The target is a bacterial PAS domain S-box protein.

Target sequence: MTAEHPDQELYSLIVEQAPDAVVLADRDGAIRLWNAAAEALFGYSAAEAIGQTLDILVPERFRQAHWAGFDRALASGETKYARQVLPARSANKGGDTIYVAMTLSVLRDEAKQVIGVLAILRDMREQRDRERALGQRVAELERQARTSPSPG

Starting minibinder: MPFSLRLSKEDIREMIELLEAAAEDARGDPEEHREYLEEAADARRKLKEAEEDSSDKYIRVKVFLVIPF

A model of the two together, with the target as the first chain:
């Protein structure tokens, strides 16, 4: 164990305890890394998720298209939306749609060969609900403005 | 807005197709059905505006992506 990295134990603690979910899928789409925040977000323990494919995170109706996009990212070595935080939909263990802010990166080894895709995710349910409620209120106020003109 | 993305015109066209397919599959859930259609409609409006301006720039749309790749 002559690893060249300064502190592999520290890196493991940082990833495990990071407040955002950290998920790594290998080239086959098999989950290899699943931290404590991912357990809380998706409802699968690490023991349940490791070795499963990304299908467990994707609503069934979108799995085929999701794999097509995943394969394109692996083949190109880049995700389509690199450098943006992606508002996205996913699925939890109960089959419910969840709303997340996601960043993606394609991981490469020293020879620049693609080894997998890293996702970092944050739950956006509260922010999504707040924005929906605000939008509904704005629409209501605009309707009231149109239906309550000054008599002239 | 925390839920907006900068997308090319091609990305928006693909996203609209996915949102409309999602809406069709969500007919049994009126809230999800409506949300997908609202997002698709917003994207269509912004795409039309961008096409009328002869712009190749990125367009901001309010969306939760169905497929993040």
């Amino acid at each position: 164990m002559t690893a060249e990295h300064p502190d592999q134990e520290l890196y493991s603690l940082i990833v495990e305890q990071a407040p955002d979910a950290v998920v790594l899928a290998d080239r086959d789409g098999a989950i290899r890394l699943w931290n404590a925040a991912a357990e809380a977000l998706f409802g699968y323990s690490a023991a349940e998720a490791i070795g499963q494919t990304l299908d467990i995170l994707v609503p069934e109706r979108f799995r085929q298209a999701h794999w097509a996009g995943f394969d394109r990212a692996l083949a190109s070595g880049e995700t389509k939306y690199a450098r943006q935080v992606l508002p996205a939909r996913s699925a939890n263990k109960g089959g419910d749609t969840i709303y997340v802010a996601m960043t993606l990166s394609v991981l490469r080894d020293e020879a620049k060969q693609v080894i997998g895709v890293l996702a970092i995710l944050r739950d956006m349910r509260e922010q999504r609900d707040r924005e929906r409620a605000l939008g509904q209120r704005v629409a209501e106020l605009e309707r009231q403005a149109r239906t309550s003109p000054s008599p002239g | 807005m925390p839920f907006s993305l900068r997308l090319s015109k091609e990305d928006i066209r693909e996203m609209i197709e996915l949102l409309e397919a999602a809406a069709e599959d969500a007919r049994g859930d009126p809230e999800e059905h409506r949300e997908y259609l609202e997002e698709a409609a917003d994207a269509r409006r912004k795409l039309k505006e961008a096409e009328e301006d002869s712009s190749d720039k990125y367009i901001r749309v309010k969306v939760f992506l169905v497929i993040p790749f």

Every structure and binding outcome here comes from computation, and none has been measured.

Round 1. Incorporating A to V at position 22 and F to Y at position 69 is predicted to reduce affinity, so the starting design remains the running best. V22 reaches target R61 as well as F62. Y69 adds hydrogen bonds to target H66 and the K80 backbone but loses V117. The hydroxyl may suit this largely nonpolar pocket poorly, though the valine could also be responsible.

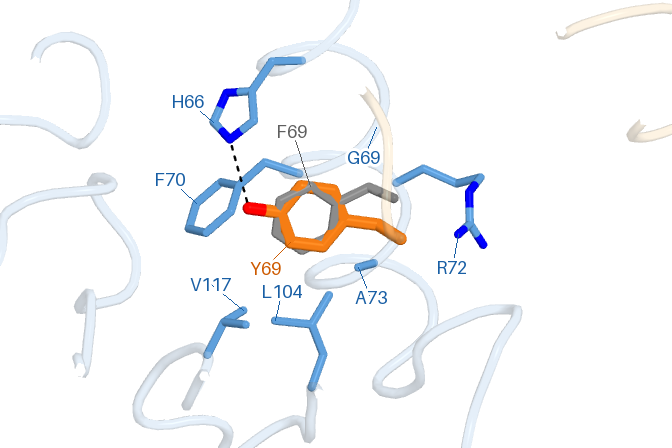
F to Y at position 69, with the old side chain gray, the new one orange, and target residues including H66, F70 and V117 blue. Throughout, dashed lines are the polar contacts of just the one model drawn; the text follows the consensus of the predictions, so the two can differ.

Round 2. The mutations under evaluation are L to N at position 7 and E to A at position 14, and the result is a looser predicted binder than the running best. L7 rests against target Y81, which N7 only grazes, and A14 gives up the salt bridge to target K80. Either loss could matter, and neither mutation is kept.

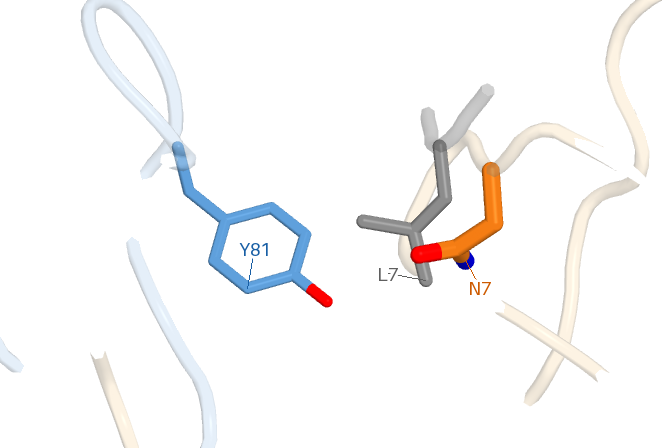
L to N at position 7, beside target Y81.

Round 3. What E to L at position 35 and E to N at position 39 do to predicted binding is weaken it. E35 hydrogen bonds to target Y99 and pairs with R128, while E39 pairs with target R89. Their neutral replacements hold no lasting contact, and the binder shifts on the target. These arginines appear to want acidic partners, and both glutamates stay.

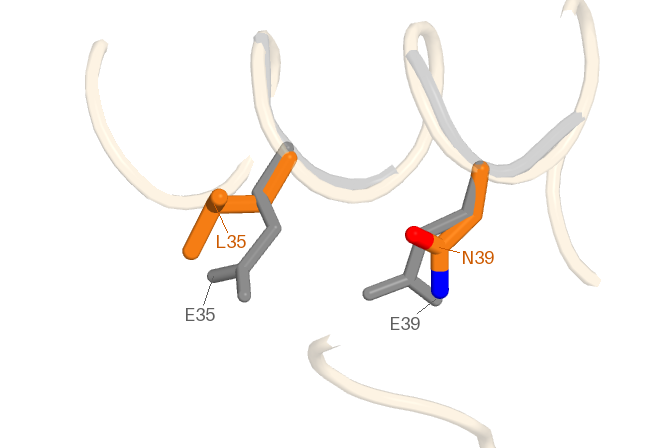
E to L at position 35 and E to N at position 39, with the old binder laid onto the new pose and no target residue near enough to draw.

Round 4. The variant with L to V at position 5 and F to W at position 64 probably binds better, by prediction, and becomes the running best. W64 keeps the phenylalanine's contacts with target P87, A88, R89, Y99 and R128, and extends to M124. V5 retains target P87 but releases Q84 and L86. The larger indole plausibly buries more surface, although the two mutations are not tested separately.

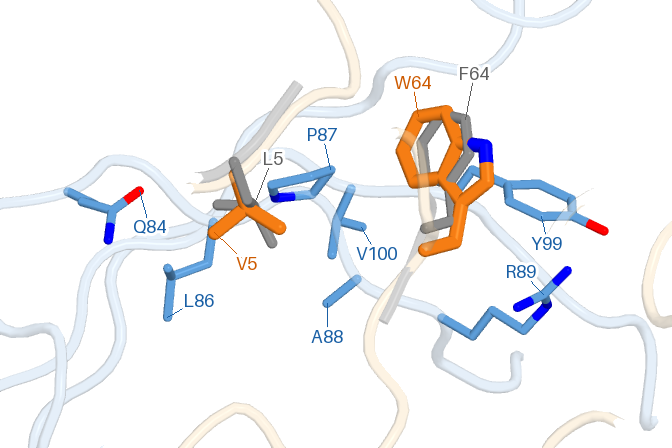
F to W at position 64 and L to V at position 5, with target residues including L86, P87, R89 and Y99.

Round 5. For predicted binding, M to S at position 1 together with F to H at position 3 is beneficial, and both are carried forward. S1 brushes target E131, where M1 has no stable contact. F3 lies against target M124, Q127, R128 and E131, whereas H3 sits on target P87. The shorter reach of the histidine does not readily explain the gain.

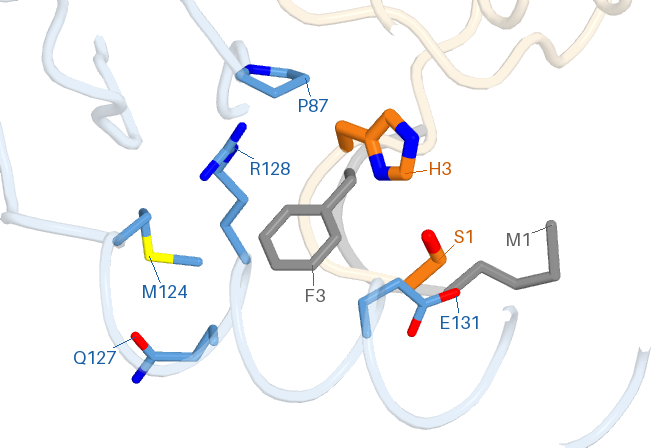
F to H at position 3 and M to S at position 1, with target P87, M124, Q127, R128 and E131.

Round 6. The modelled interface for E to M at position 35 and W to Q at position 64 is likely far worse than that of the running best, and the pair is dropped. M35 forfeits salt bridges to target R128 and R132 and the hydrogen bond to Y99. Q64 still meets target P87, A88 and Y99 but leaves R89, M124 and R128. Removing a charge and a broad aromatic face from the same patch probably compounds the cost.

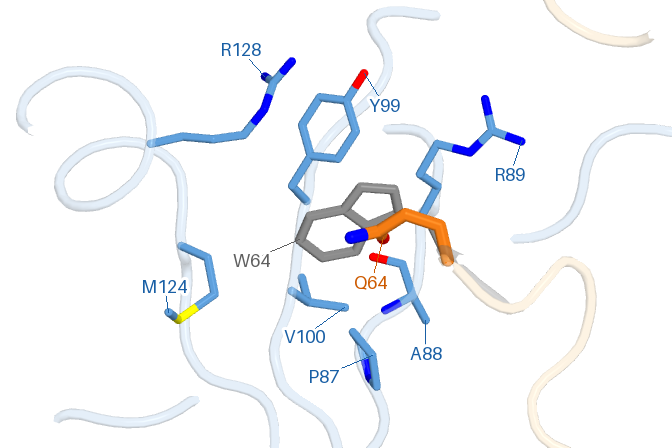
W to Q at position 64, with target residues including P87, R89, Y99, M124 and R128.

Round 7. Incorporating Y to N at position 58 and I to V at position 67 is expected to leave affinity about the same, so the running best stands. N58 keeps only a trace of the tyrosine's contact with target Y81. V67 holds target A65, as I67 does, and adds target H66. Both positions seem to tolerate a smaller residue, unless the effects cancel.

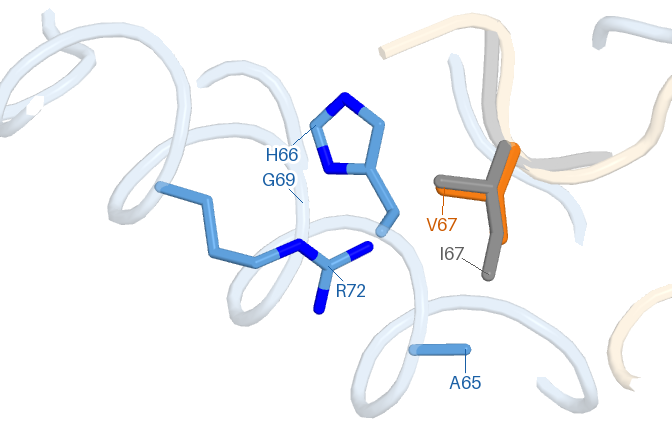
I to V at position 67, with target A65, H66, G69 and R72.

Round 8. Under evaluation are D to F at position 25 and Y to F at position 58, and the resulting binder is predicted to be much looser than the running best. F25 lies along target R61, which D25 only skims, and F58 lets go of target Y81. Since weakening that tyrosine contact is tolerated in round 7, suspicion falls more on replacing an acid beside an arginine with a bulky ring. Neither mutation is kept.

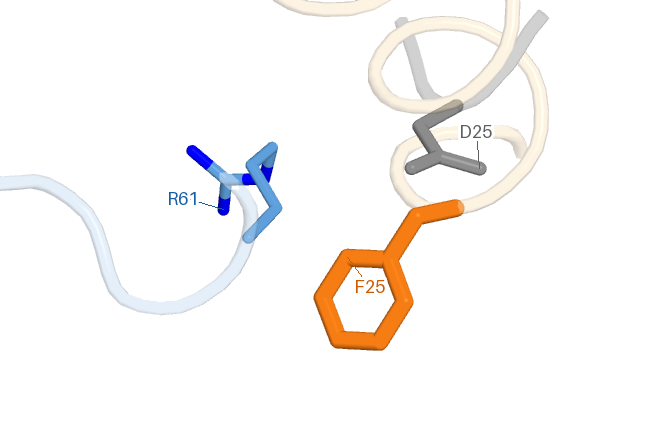
D to F at position 25, beside target R61.

Round 9. What L to F at position 65 and P to I at position 68 do to computed binding is weaken it greatly, and both are discarded. F65 preserves the backbone hydrogen bonds with target P87 and R89 but trades L86 for Y81. I68 moves to target H66, away from the proline's partners M102 and L104. The binder's tail may depend on those nonpolar strand residues to seat properly.

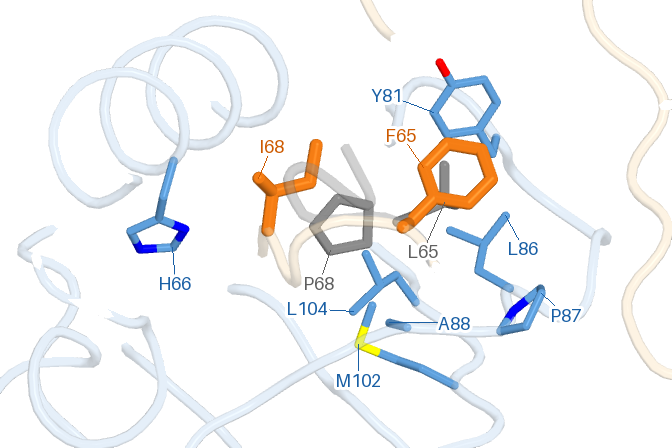
L to F at position 65 and P to I at position 68, with target residues including H66, Y81, L86, M102 and L104.

Round 10. The variant with L to R at position 7 and K to Y at position 62 is predicted to bind far worse and is set aside. In the running best, L7 leans on target Y81 and K62 just reaches target E131. The variant cannot be placed reliably, so its contacts are unknown. Read with round 2, this suggests that position 7 prefers a nonpolar residue, though neither round isolates it.

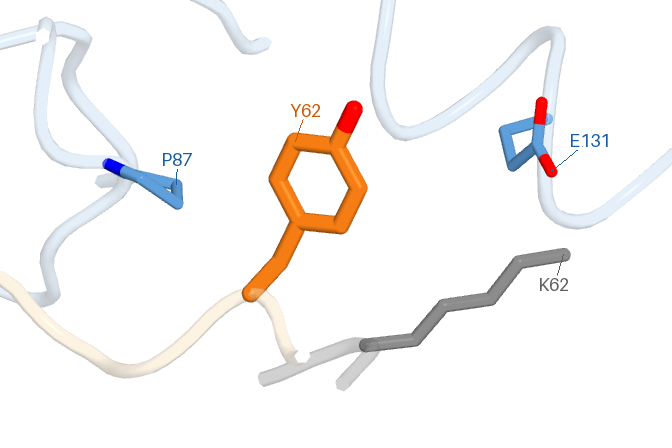
K to Y at position 62, with the variant laid onto the earlier design's pose near target P87 and E131.

Round 11. For modelled binding, E to Y at position 35 with F to I at position 69 is harmful, and the running best is unchanged. Y35 settles against target R89, giving up the glutamate's bonds to Y99, R128 and R132. I69 touches the same target residues as F69, namely H66, G69, F70, A73 and L104. The lost charge is the more visible cause, but isoleucine may also fill the pocket less well.

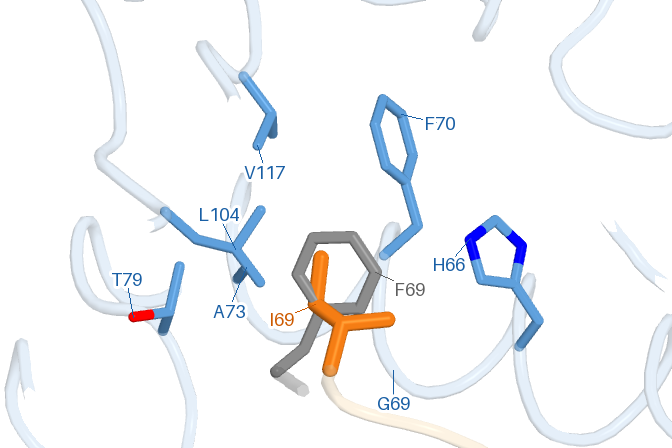
F to I at position 69, with target residues including H66, F70, A73 and L104.

Round 12. The predicted interface for Y to F at position 36 and E to Y at position 39 is likely worse than that of the running best, so neither is adopted. Lacking the hydroxyl, F36 loses the hydrogen bond to target R61; it also leaves F62 while keeping R89. Y39 finds no steady partner in place of the salt bridge to target R89. Both mutations remove a polar link to an arginine, which may account for the decline.

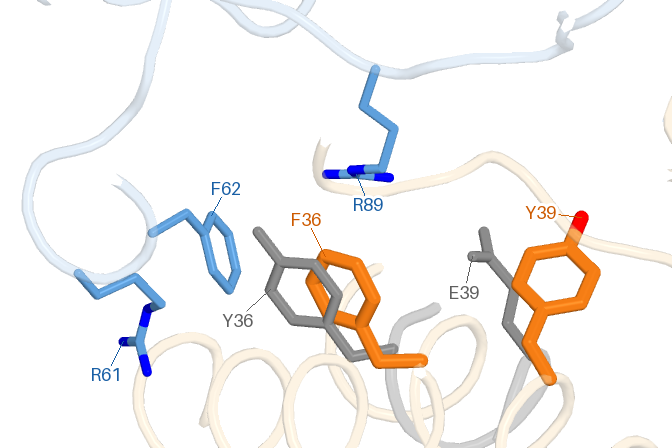
Y to F at position 36 and E to Y at position 39, with target R61, F62 and R89.

Round 13. Incorporating V to W at position 63 and F to Y at position 69 is predicted to reduce affinity sharply, and both are rejected. V63 hardly meets target P87, whereas W63 covers target P87, Y99, M124 and R128. That is the patch binder W64 occupies in the running best, so the tryptophans may compete. Y69 again hydrogen bonds to target H66 and the K80 backbone, and again the added bonds come without a better design.

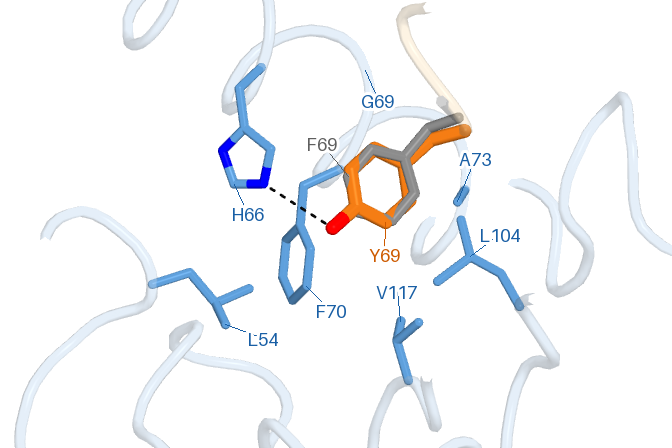
F to Y at position 69, with target residues including L54, H66, F70, L104 and V117.

Round 14. The mutations being evaluated are A to G at position 22 and E to D at position 31, and they give a tighter predicted binder, which becomes the running best. G22 retains little of the alanine's contact with target F62, and D31 only grazes target R132 where E31 forms a salt bridge. Elsewhere, binder A21, E32 and L65 gain contacts with target R61, T97 and P87, respectively. The benefit may be indirect, with shorter side chains letting other residues settle.

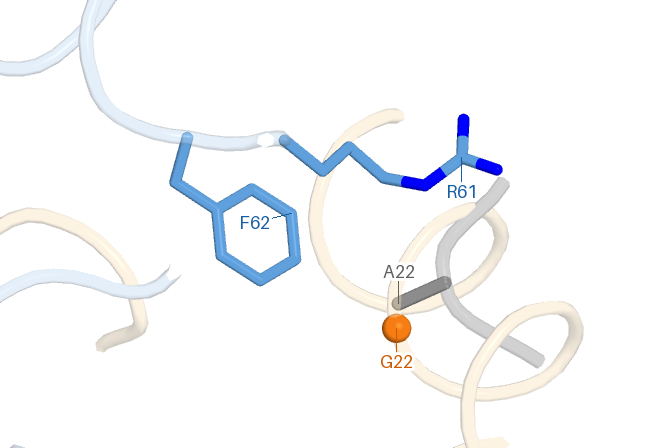
A to G at position 22, with target R61 and F62.

Round 15. What V to P at position 66 and P to A at position 68 do to predicted binding is leave it about as is, and they are not carried forward. P66 rests on target F62 just as V66 does. A68 keeps target M102 but loses L104, while binder D31 gains salt bridges to target R128 and R132. Compact nonpolar residues seem acceptable at both positions.

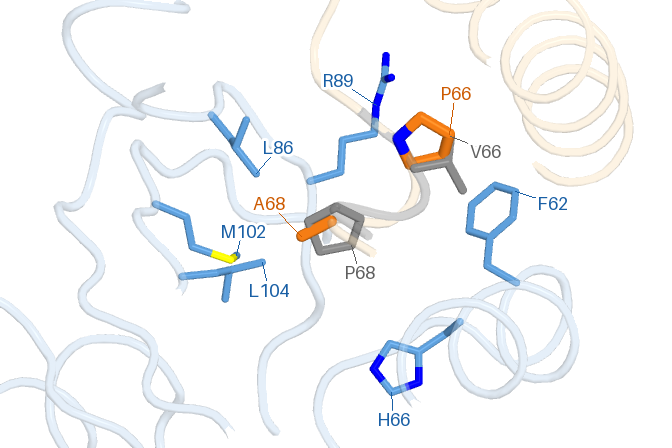
P to A at position 68 and V to P at position 66, with target residues including F62, M102 and L104.

Round 16. The variant with D to R at position 11 and V to F at position 63 probably binds worse, as modelled, and is dropped. R11 keeps the aspartate's packing and hydrogen bond with target Y81, but the salt bridge to K80 becomes a close approach of two positive charges. F63, like V63, scarcely reaches target P87. Charge repulsion is the likelier explanation.

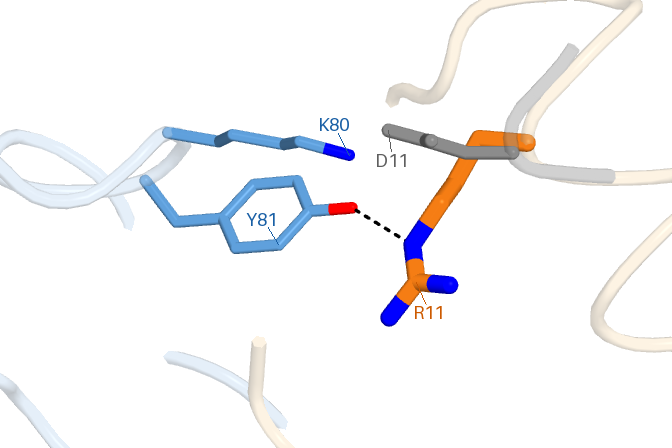
D to R at position 11, with target K80 and Y81.

Round 17. For predicted binding, E to R at position 39 with V to W at position 66 is very harmful, and the running best stays. Beforehand, E39 pairs with target R89 and V66 sits against target F62. Afterwards there is no trustworthy arrangement of the complex to inspect. An arginine facing an arginine could be to blame, as could an indole in a space that accepts valine or proline.

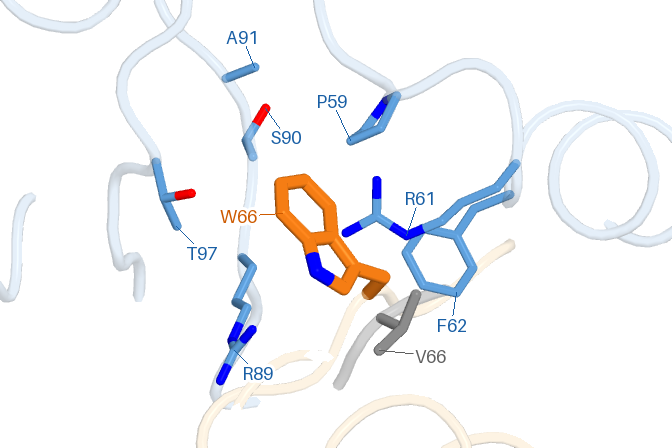
V to W at position 66, with target residues including R61, F62, R89 and T97.

Round 18. The computed interface for E to P at position 24 and E to I at position 32 is likely about equal to that of the running best, which is retained. P24 gives up only a glancing contact with target R61. I32 replaces the hydrogen bond to target T97 with nonpolar contact on the same residue. These two acids appear dispensable, perhaps because neither holds a salt bridge to the target in the running best.

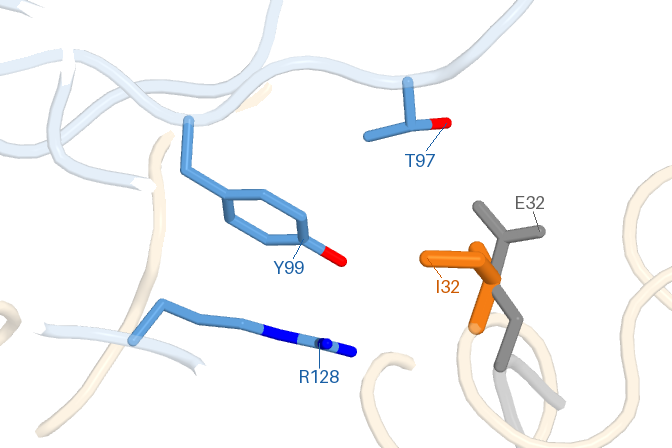
E to I at position 32, with target T97, Y99 and R128.

The best design overall is the one from round 14, which combines the mutations of rounds 4, 5 and 14 and so carries S1, H3, V5, G22, D31 and W64. It is predicted to bind far better than the starting design, and its interface is modelled with confidence.

Final sequence: SPHSVRLSKEDIREMIELLEAGAEDARGDPDEHREYLEEAADARRKLKEAEEDSSDKYIRVKVWLVIPF

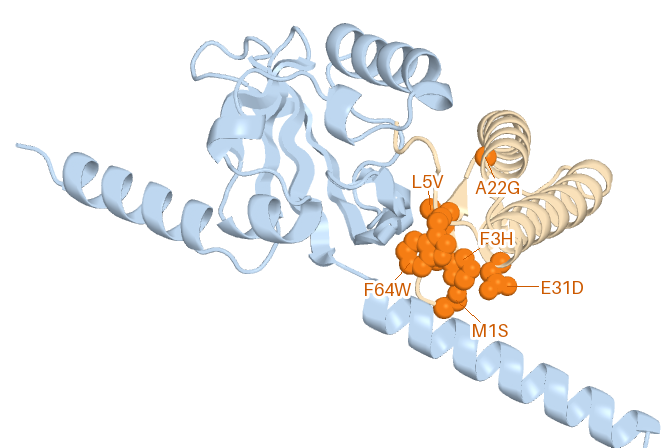
The whole final complex, with the target pale blue, the binder pale orange, and side chains that differ from the start as orange spheres.

The predictions favor a binder whose nonpolar tail, positions 64 to 69, carries the core of the interface. Position 64 suits a large aromatic, with tryptophan spanning target P87, A88, R89, Y99, M124 and R128. Leucine at 65 covers target L86 while its backbone pairs with that strand. Positions 66 to 68 suit small to medium nonpolar residues against target F62, A65 and M102. Phenylalanine at 69 is favored in the pocket lined by target H66, F70, A73, L104 and V117.

Around that core, the predictions favor acids facing the target's basic residues: binder D11, D25, E35 and E39 opposite target K80, R61, R128 and R89, respectively. They also favor keeping binder L7 on target Y81 and binder Y36 on target R89, and they allow smaller side chains at positions 1, 3, 5, 22 and 31.

The designs predicted to bind worse are those that neutralize or reverse those four acids, make position 7 polar, put glutamine at 64, add bulk at 63, 65, 66 or 68, or replace the phenylalanine at 69. Because every round changes two residues, each single-position preference is an inference. Extra contacts at a mutated residue are not enough to signal a gain, since the predictions favor designs that keep the tail seated and its surrounding charge pairs intact.